The target is a helix-turn-helix transcriptional regulator from Alphaproteobacteria.

Target sequence: MDEQQEIDQLSEDLYVQVEAAATMMKTLSNTARLMILCKLVEGEHSVAELEKNLDTKQPNVSQQLARLRMEGYVRTRRDGRTIHYSLADERVAAVIRNLHKTFCPR

Starting minibinder: KGASLREAMESSGSPPEKLAAILEELAEVFEDAIRSKDTDEVLEEIRELKDGLAEYESSTDSESFKEVLKEFREMLTILSSLLEKRKAKKS

Predicted structure:
């Protein structure tokens, strides 16, 4: 196996990473989803807690959470009838933690 | 691409709105690279966006934001390298 074949394999792995990065940035390029993630960096929250704690201009929190869950950025934990959301992706969590002081509302 | 970022920086948008705008520009460039647009055109988009990020980095007082902008520029450098390798293979 020559160096060109090894370089080609590394490039293919980077392509997978580029596609994942594009998806993440697209998902995060929305103020409502950013605000939800800002809250989840603080810890687990239910839909009701997120709706109560976010600005009233954040429509359809449940739909935004479903989008985030479909992308794998949040996970759920059932506690009786209540579903709690938390951050599930370490790359997204790291990005939001770095931004929290600058971009997230108190 | 860089021009749109400069316009966003000049507007008085809130920090989350500014971040969302930057992420939108990044996503568009990465999507262009995936969709196999003209490689030279995408490389130019990357250069313009990197210049815009560097300009914003020099104008912001937030050290944590500067670090994020440096990370975004590094991601663009990696994307540029990937596209250069792809271009060389087609030659």
């Amino acid at each position: 196996m020559d160096e060109q074949q090894e370089i080609d394999q590394l490039s293919e792995d980077l392509y997978v990473q580029v596609e994942a990065a594009a998806t993440m940035m697209k998902t995060l390029s929305n103020t409502a989803r950013l605000m939800i993630l800002c809250k989840l960096v603080e810890g687990e929250h239910s839909v009701a807690e997120l709706e109560k704690n976010l600005d009233t201009k954040q429509p359809n929190v449940s739909q935004q959470l479903a989008r985030l869950r479909m992308e794998g950025y949040v996970r759920t934990r059932r506690d009786g009838r209540t579903i709690h959301y938390s951050l599930a992706d370490e790359r997204v969590a790291a990005v939001i933690r770095n931004l929290h002081k600058t971009f997230c509302p108190r | 691409k860089g021009a749109s970022l400069r316009e966003a920086m000049e507007s008085s948008g809130s920090p989350p709105e500014k971040l969302a705008a930057i992420l939108e520009e990044l996503a568009e460039v990465f999507e262009d690279a995936i969709r196999s647009k003209d490689t030279d055109e995408v490389l130019e988009e990357i250069r313009e966006l990197k210049d815009g990020l560097a300009e914003y980095e020099s104008s912001t007082d937030s050290e944590s934001f500067k670090e994020v902008l440096k990370e975004f520029r590094e991601m663009l450098t990696i994307l540029s390298s990937l596209l250069e390798k792809r271009k060389a293979k087609k030659s």

All structures and outcomes here are computed predictions, not laboratory measurements.

The first variant made the binder replacements P16W and E31Q in helix 2. P16 had rested against target M35 and F103, while E31 had grazed target A22 and K26. The pair was computed to be neutral and was dropped. W16 additionally reached target L34, C38 and C104, but the wider footprint brought no evident gain.

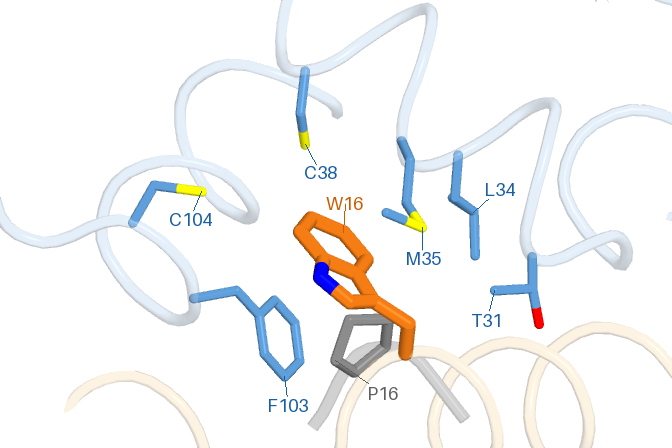
P16W, with the old side chain gray, the new one orange and target residues, including M35, C38 and F103, blue. These views use one predicted model apiece and draw its polar contacts as dashes; the text follows the consensus of the predictions, so the two can differ.

The next variant combined E24S in helix 2 with L82V and R86L in helix 4. L82 had leaned on target L14, while E24 and R86 had brushed target S29 and Y15, respectively. The computed effect was neutral, so the starting design stayed. V82 still met target L14, suggesting that a smaller hydrophobic residue could serve there.

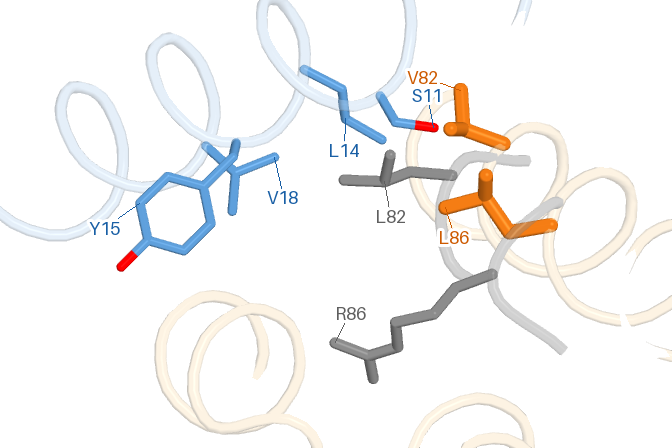
L82V and R86L beside target S11, L14 and Y15.

A27E, K85E and R86V came next. A27, in helix 2, had sat against target M25 and K26, R86 had skimmed target Y15, and K85 had no lasting contact. This set was computed to be strongly unfavorable. No reliable binding arrangement emerged, possibly because a long, charged glutamate could not fit the alanine's space.

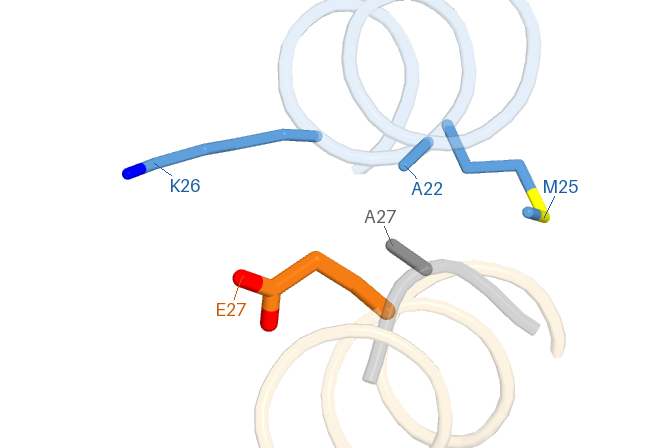
A27E near target A22, M25 and K26.

Another variant joined K1S, in a loop free of the target, to E24Y and I34A in helix 2. E24 had grazed target S29, and I34 had covered target V18 and E19. The combination was computed to be favorable and became the best design so far. A34 retained target E19, Y24 remained marginal, and binder E28 gained a salt bridge to target K26. Less bulk at 34 may have let the helix settle, though no replacement was isolated.

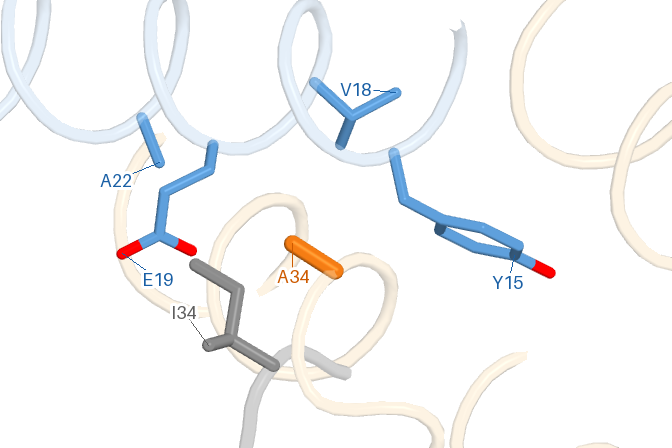
I34A facing target V18 and E19.

L19A and L23S changed two leucines in helix 2. L19 had touched target L34, L99 and F103, and L23 had touched target M25, L28 and S29. The result was computed to be strongly unfavorable. A19 kept only target L99, S23 added a hydrogen bond to the target M25 backbone, and binder F30 lost target M25. The new bond apparently could not repay the loss of buried hydrophobic surface.

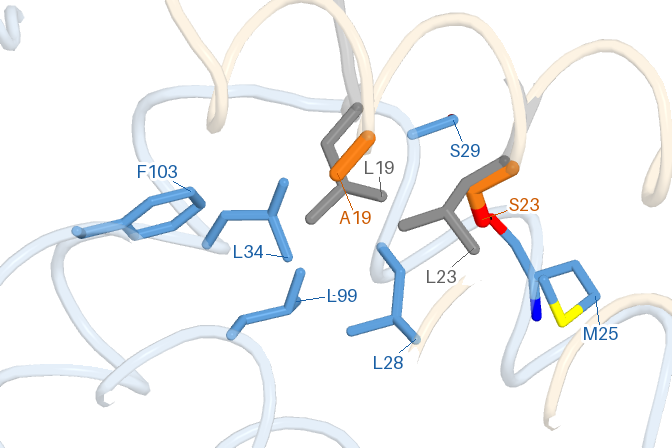
L23S and L19A among target M25, L28, L34 and L99.

L23H was then paired with A27W. Both old residues had met target M25, with L23 also against target L28 and S29, and A27 against target K26. This variant was computed to be highly unfavorable. The binder could not be placed with confidence; a buried polar histidine, an oversized tryptophan or both may have been responsible.

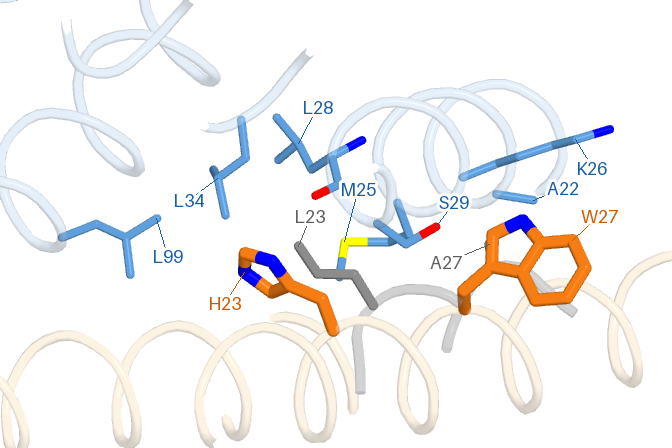
L23H and A27W around target M25, K26, L28 and S29.

L23F and L69Y followed. L23 had lain against target M25, L28 and S29, whereas L69, in helix 4, had no persistent contact. The pair was computed to be favorable and was carried into the best design so far. F23 kept the leucine's partners and extended to target L34 and L99. Binder S64 and V68 gained target T102, and binder M75 gained target M25, although binder E28 lost its salt bridge. The ring probably filled the hydrophobic hollow more completely, but Y69 may have helped indirectly.

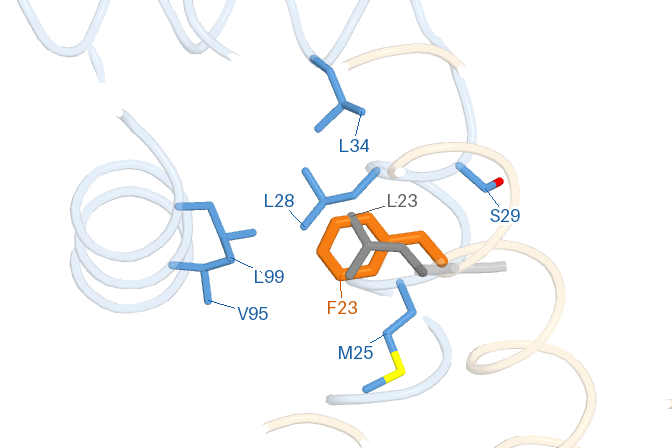
L23F among target M25, L28, S29, L34 and L99.

The next variant carried P15I, E28D and L82I. P15, in helix 2, had touched target F103, and E28 now had no stable partner. L82 had met target L14 and Y15, with a backbone hydrogen bond to the latter. The computed outcome was unfavorable. I15 kept target F103, but I82 lost target Y15, and binder P16 and E71 also lost contacts. Isoleucine, which branches close to the backbone, may have fitted either site poorly.

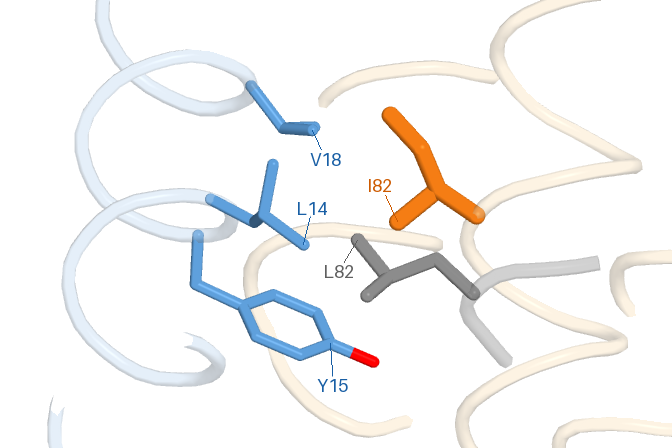
L82I beside target L14, Y15 and V18.

F30L and L79E altered helices 2 and 4 together. F30 had spanned target V18, A21, A22 and M25, and L79 had shared target V18. These replacements were computed to be strongly unfavorable. L30 fell short of target M25, and E79 only grazed target V18. Reduced coverage and a charge beside a nonpolar surface were both plausible causes.

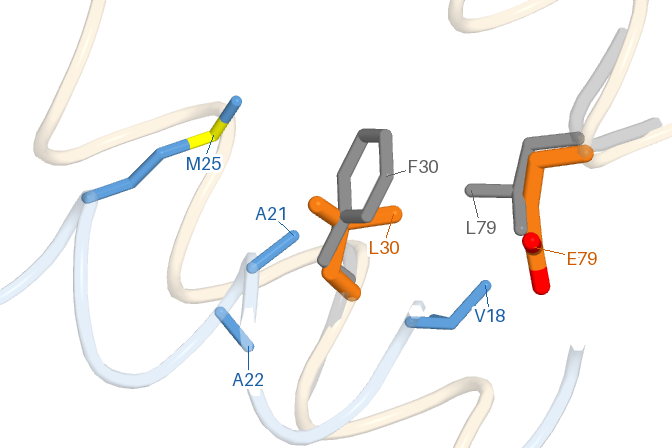
F30L and L79E facing target V18, A21, A22 and M25.

P15I and L82I were also tried without E28D, again replacing the proline on target F103 and the leucine on target L14 and Y15. They were computed to be unfavorable. I15 held its contact, while I82 merely brushed target V18, and a new hydrogen bond from binder R86 to target Y15 did not compensate. The earlier penalty thus did not require E28D, though the two isoleucines remained unseparated.

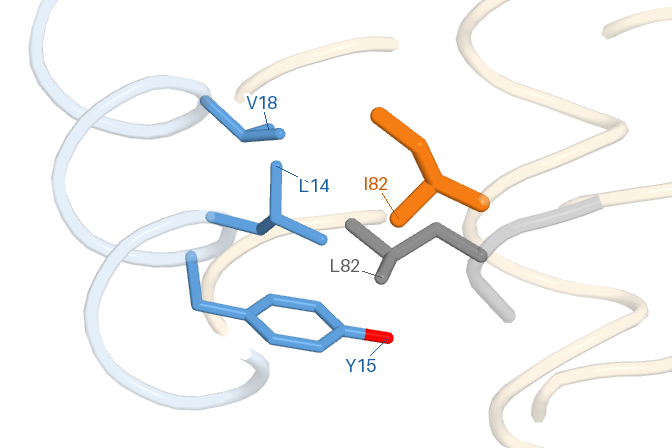
L82I with target L14, Y15 and V18.

P16A and F65N came next. P16 had contacted target T31, M35 and F103, and F65, in helix 4, had rested on target T102. The change was computed to be unfavorable. Both new residues made only glancing contacts, suggesting that too little hydrophobic cover remained at this end of the interface.

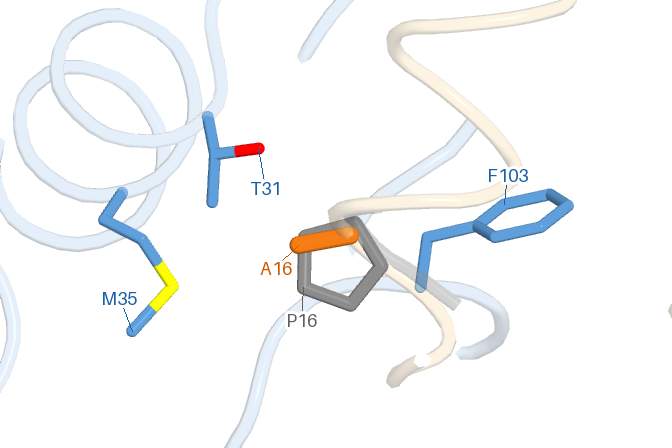
P16A near target T31, M35 and F103.

Another variant made L26A in helix 2 and S64D in helix 4. L26 had touched target M25, and S64 had adjoined target K101 and T102. Computed to be neutral, the pair was not kept. Both new residues retained those partners, so neither contact seemed to demand the original side chain.

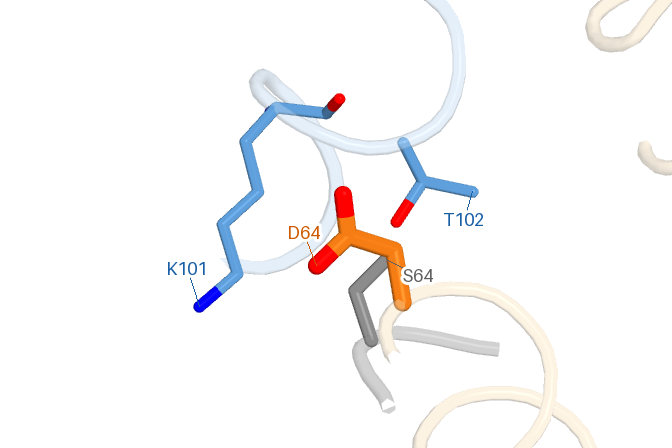
S64D beside target K101 and T102.

F23Y and F30L replaced the rings flanking target M25. F23 had also reached target L28, S29, L34 and L99, and F30 had covered target V18, A21 and A22. The variant was computed to be highly unfavorable. Y23 lost target L34, and L30 again lost target M25. A hydroxyl may have been costly in the hydrophobic hollow, but F30L could also have explained the result.

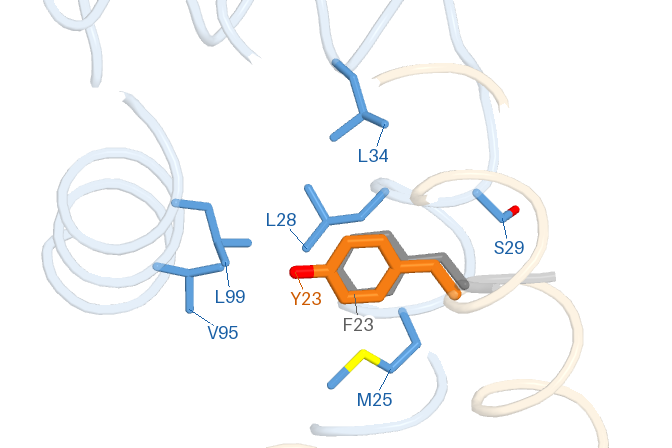
F23Y among target M25, L28, L34 and L99.

A27M was combined with M75S in helix 4. Both old residues had contacted target M25, and A27 also target K26. The computed effect was strongly unfavorable. M27 kept its neighbors, but S75 lost contact, and the binder's E31 salt bridge to target K26 and E71 hydrogen bond to target N98 disappeared. Crowding at 27, a gap at 75 or both may have shifted the helices.

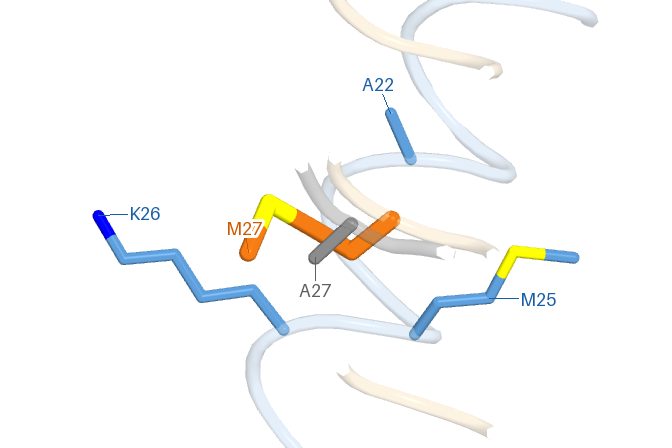
A27M beside target A22, M25 and K26.

P16W, A20Y and F30I all lay in helix 2. P16 had met target T31, M35 and F103; A20, target S29 and N30; and F30, target V18, A21, A22 and M25. Together they were computed to be strongly unfavorable. No dependable complex was predicted. Since W16 had been tolerated earlier, bulk at 20 or loss of the ring at 30 seemed likelier causes.

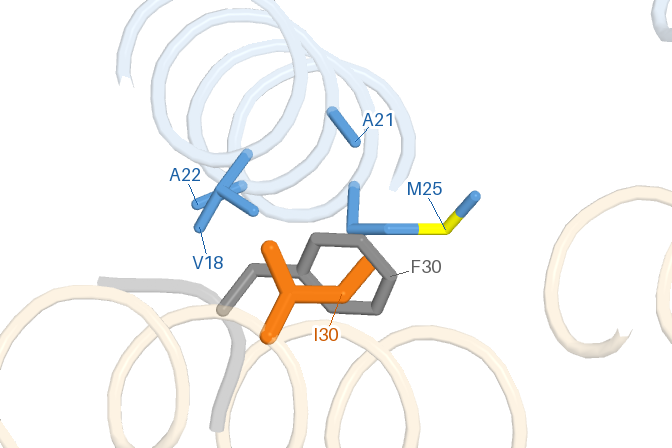
F30I facing target V18, A21, A22 and M25.

The next replacements were A34G and M75L. A34 had sat on target V18 and E19, and M75 on target M25. The variant was computed to be neutral and was set aside. Both positions kept only faint contacts, while binder R86 gained a hydrogen bond to target Y15. Close packing at these two sites appeared dispensable.

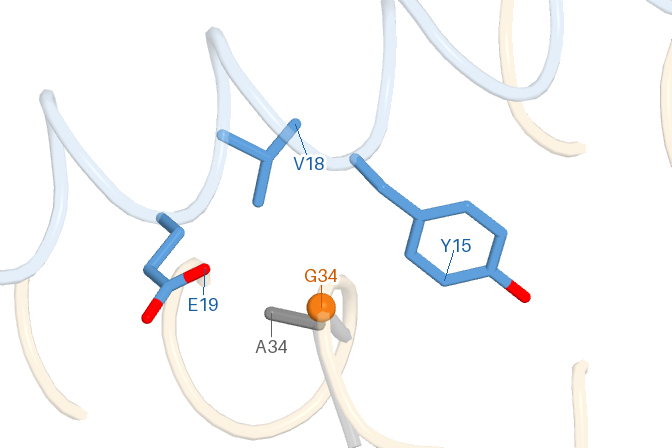
A34G near target Y15, V18 and E19.

L82F and K89S changed the far end of helix 4, where L82 had met target L14 and Y15, and K89 had formed a salt bridge with target D8. The computed outcome was neutral, leaving the best design so far unchanged. F82 added target S11, and S89 only brushed target Q4. Either the salt bridge mattered little or the new contacts offset its loss.

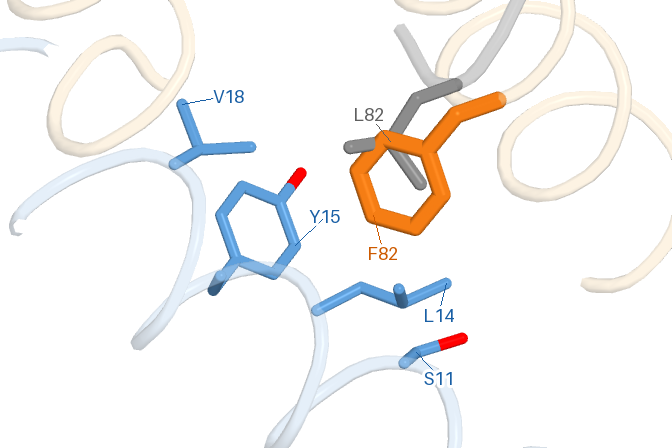
L82F beside target S11, L14 and Y15.

A27V and E71Y replaced the alanine against target M25 and K26 and the helix 4 glutamate hydrogen-bonded to target N98. The pair was computed to be strongly unfavorable. The binder's placement became uncertain, leaving no contacts to interpret. Even valine may have been too large at 27, although Y71 could have contributed.

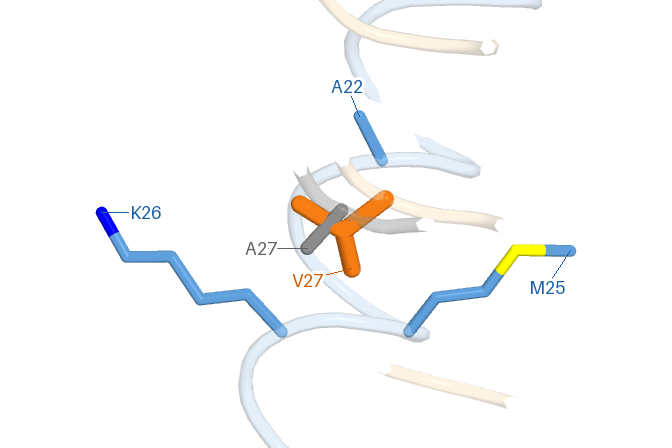
A27V near target A22, M25 and K26.

P16A was then tried with E44D and S64N. P16 had touched target T31, M35 and F103, S64 had touched target K101 and T102, and E44, in helix 3, had no regular contact. This variant was computed to be neutral and was not adopted. A16 kept only target M35, while N64 added a hydrogen bond to the target K101 backbone. That bond may have compensated, or F65N may have caused the earlier penalty seen with P16A.

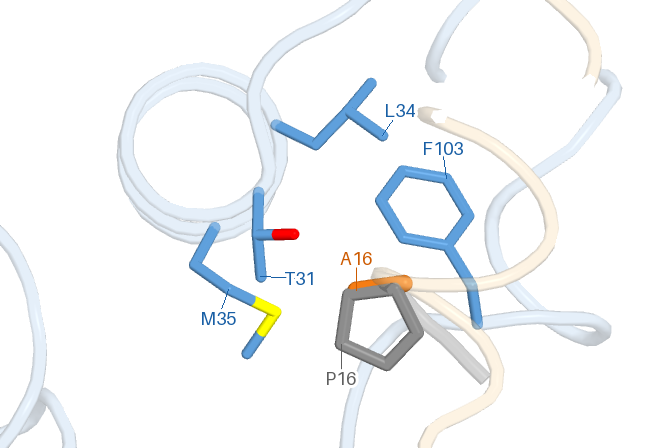
P16A with target T31, L34, M35 and F103.

The best design overall carried K1S, L23F, E24Y, I34A and L69Y, which together were computed to be strongly favorable relative to the start, with a confidently predicted interface.

Final sequence: SGASLREAMESSGSPPEKLAAIFYELAEVFEDAARSKDTDEVLEEIRELKDGLAEYESSTDSESFKEVYKEFREMLTILSSLLEKRKAKKS

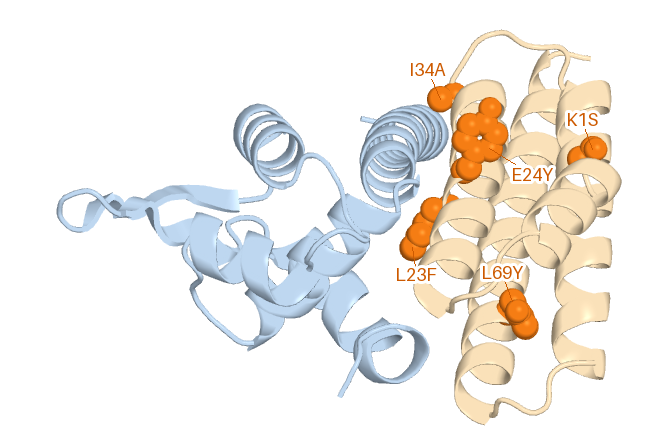
The final complex, with the target pale blue, the binder pale orange and side chains that differ from the start as orange spheres.

The predictions favored a hydrophobic face on binder helix 2, centered on target M25. They preferred phenylalanine at binder 23, reaching target L34 and L99, leucine beside it at 19, and phenylalanine at 30, spanning target V18 to M25. Between the rings they favored alanine at 27, and possibly a small residue at 20 as well. On helix 4, they favored nonpolar support at 65, 75 and 79, and leucine or phenylalanine at 82 against target L14 and Y15. Binder positions 16, 26, 64 and 89 appeared more permissive.

The predictions argued against enlarging binder residue 27, placing polar groups at 23, removing the ring at 30, making the helix 4 supports polar, or combining P15I with L82I. Because every variant changed several residues, these preferences were inferences, best supported at 23, 27 and 30.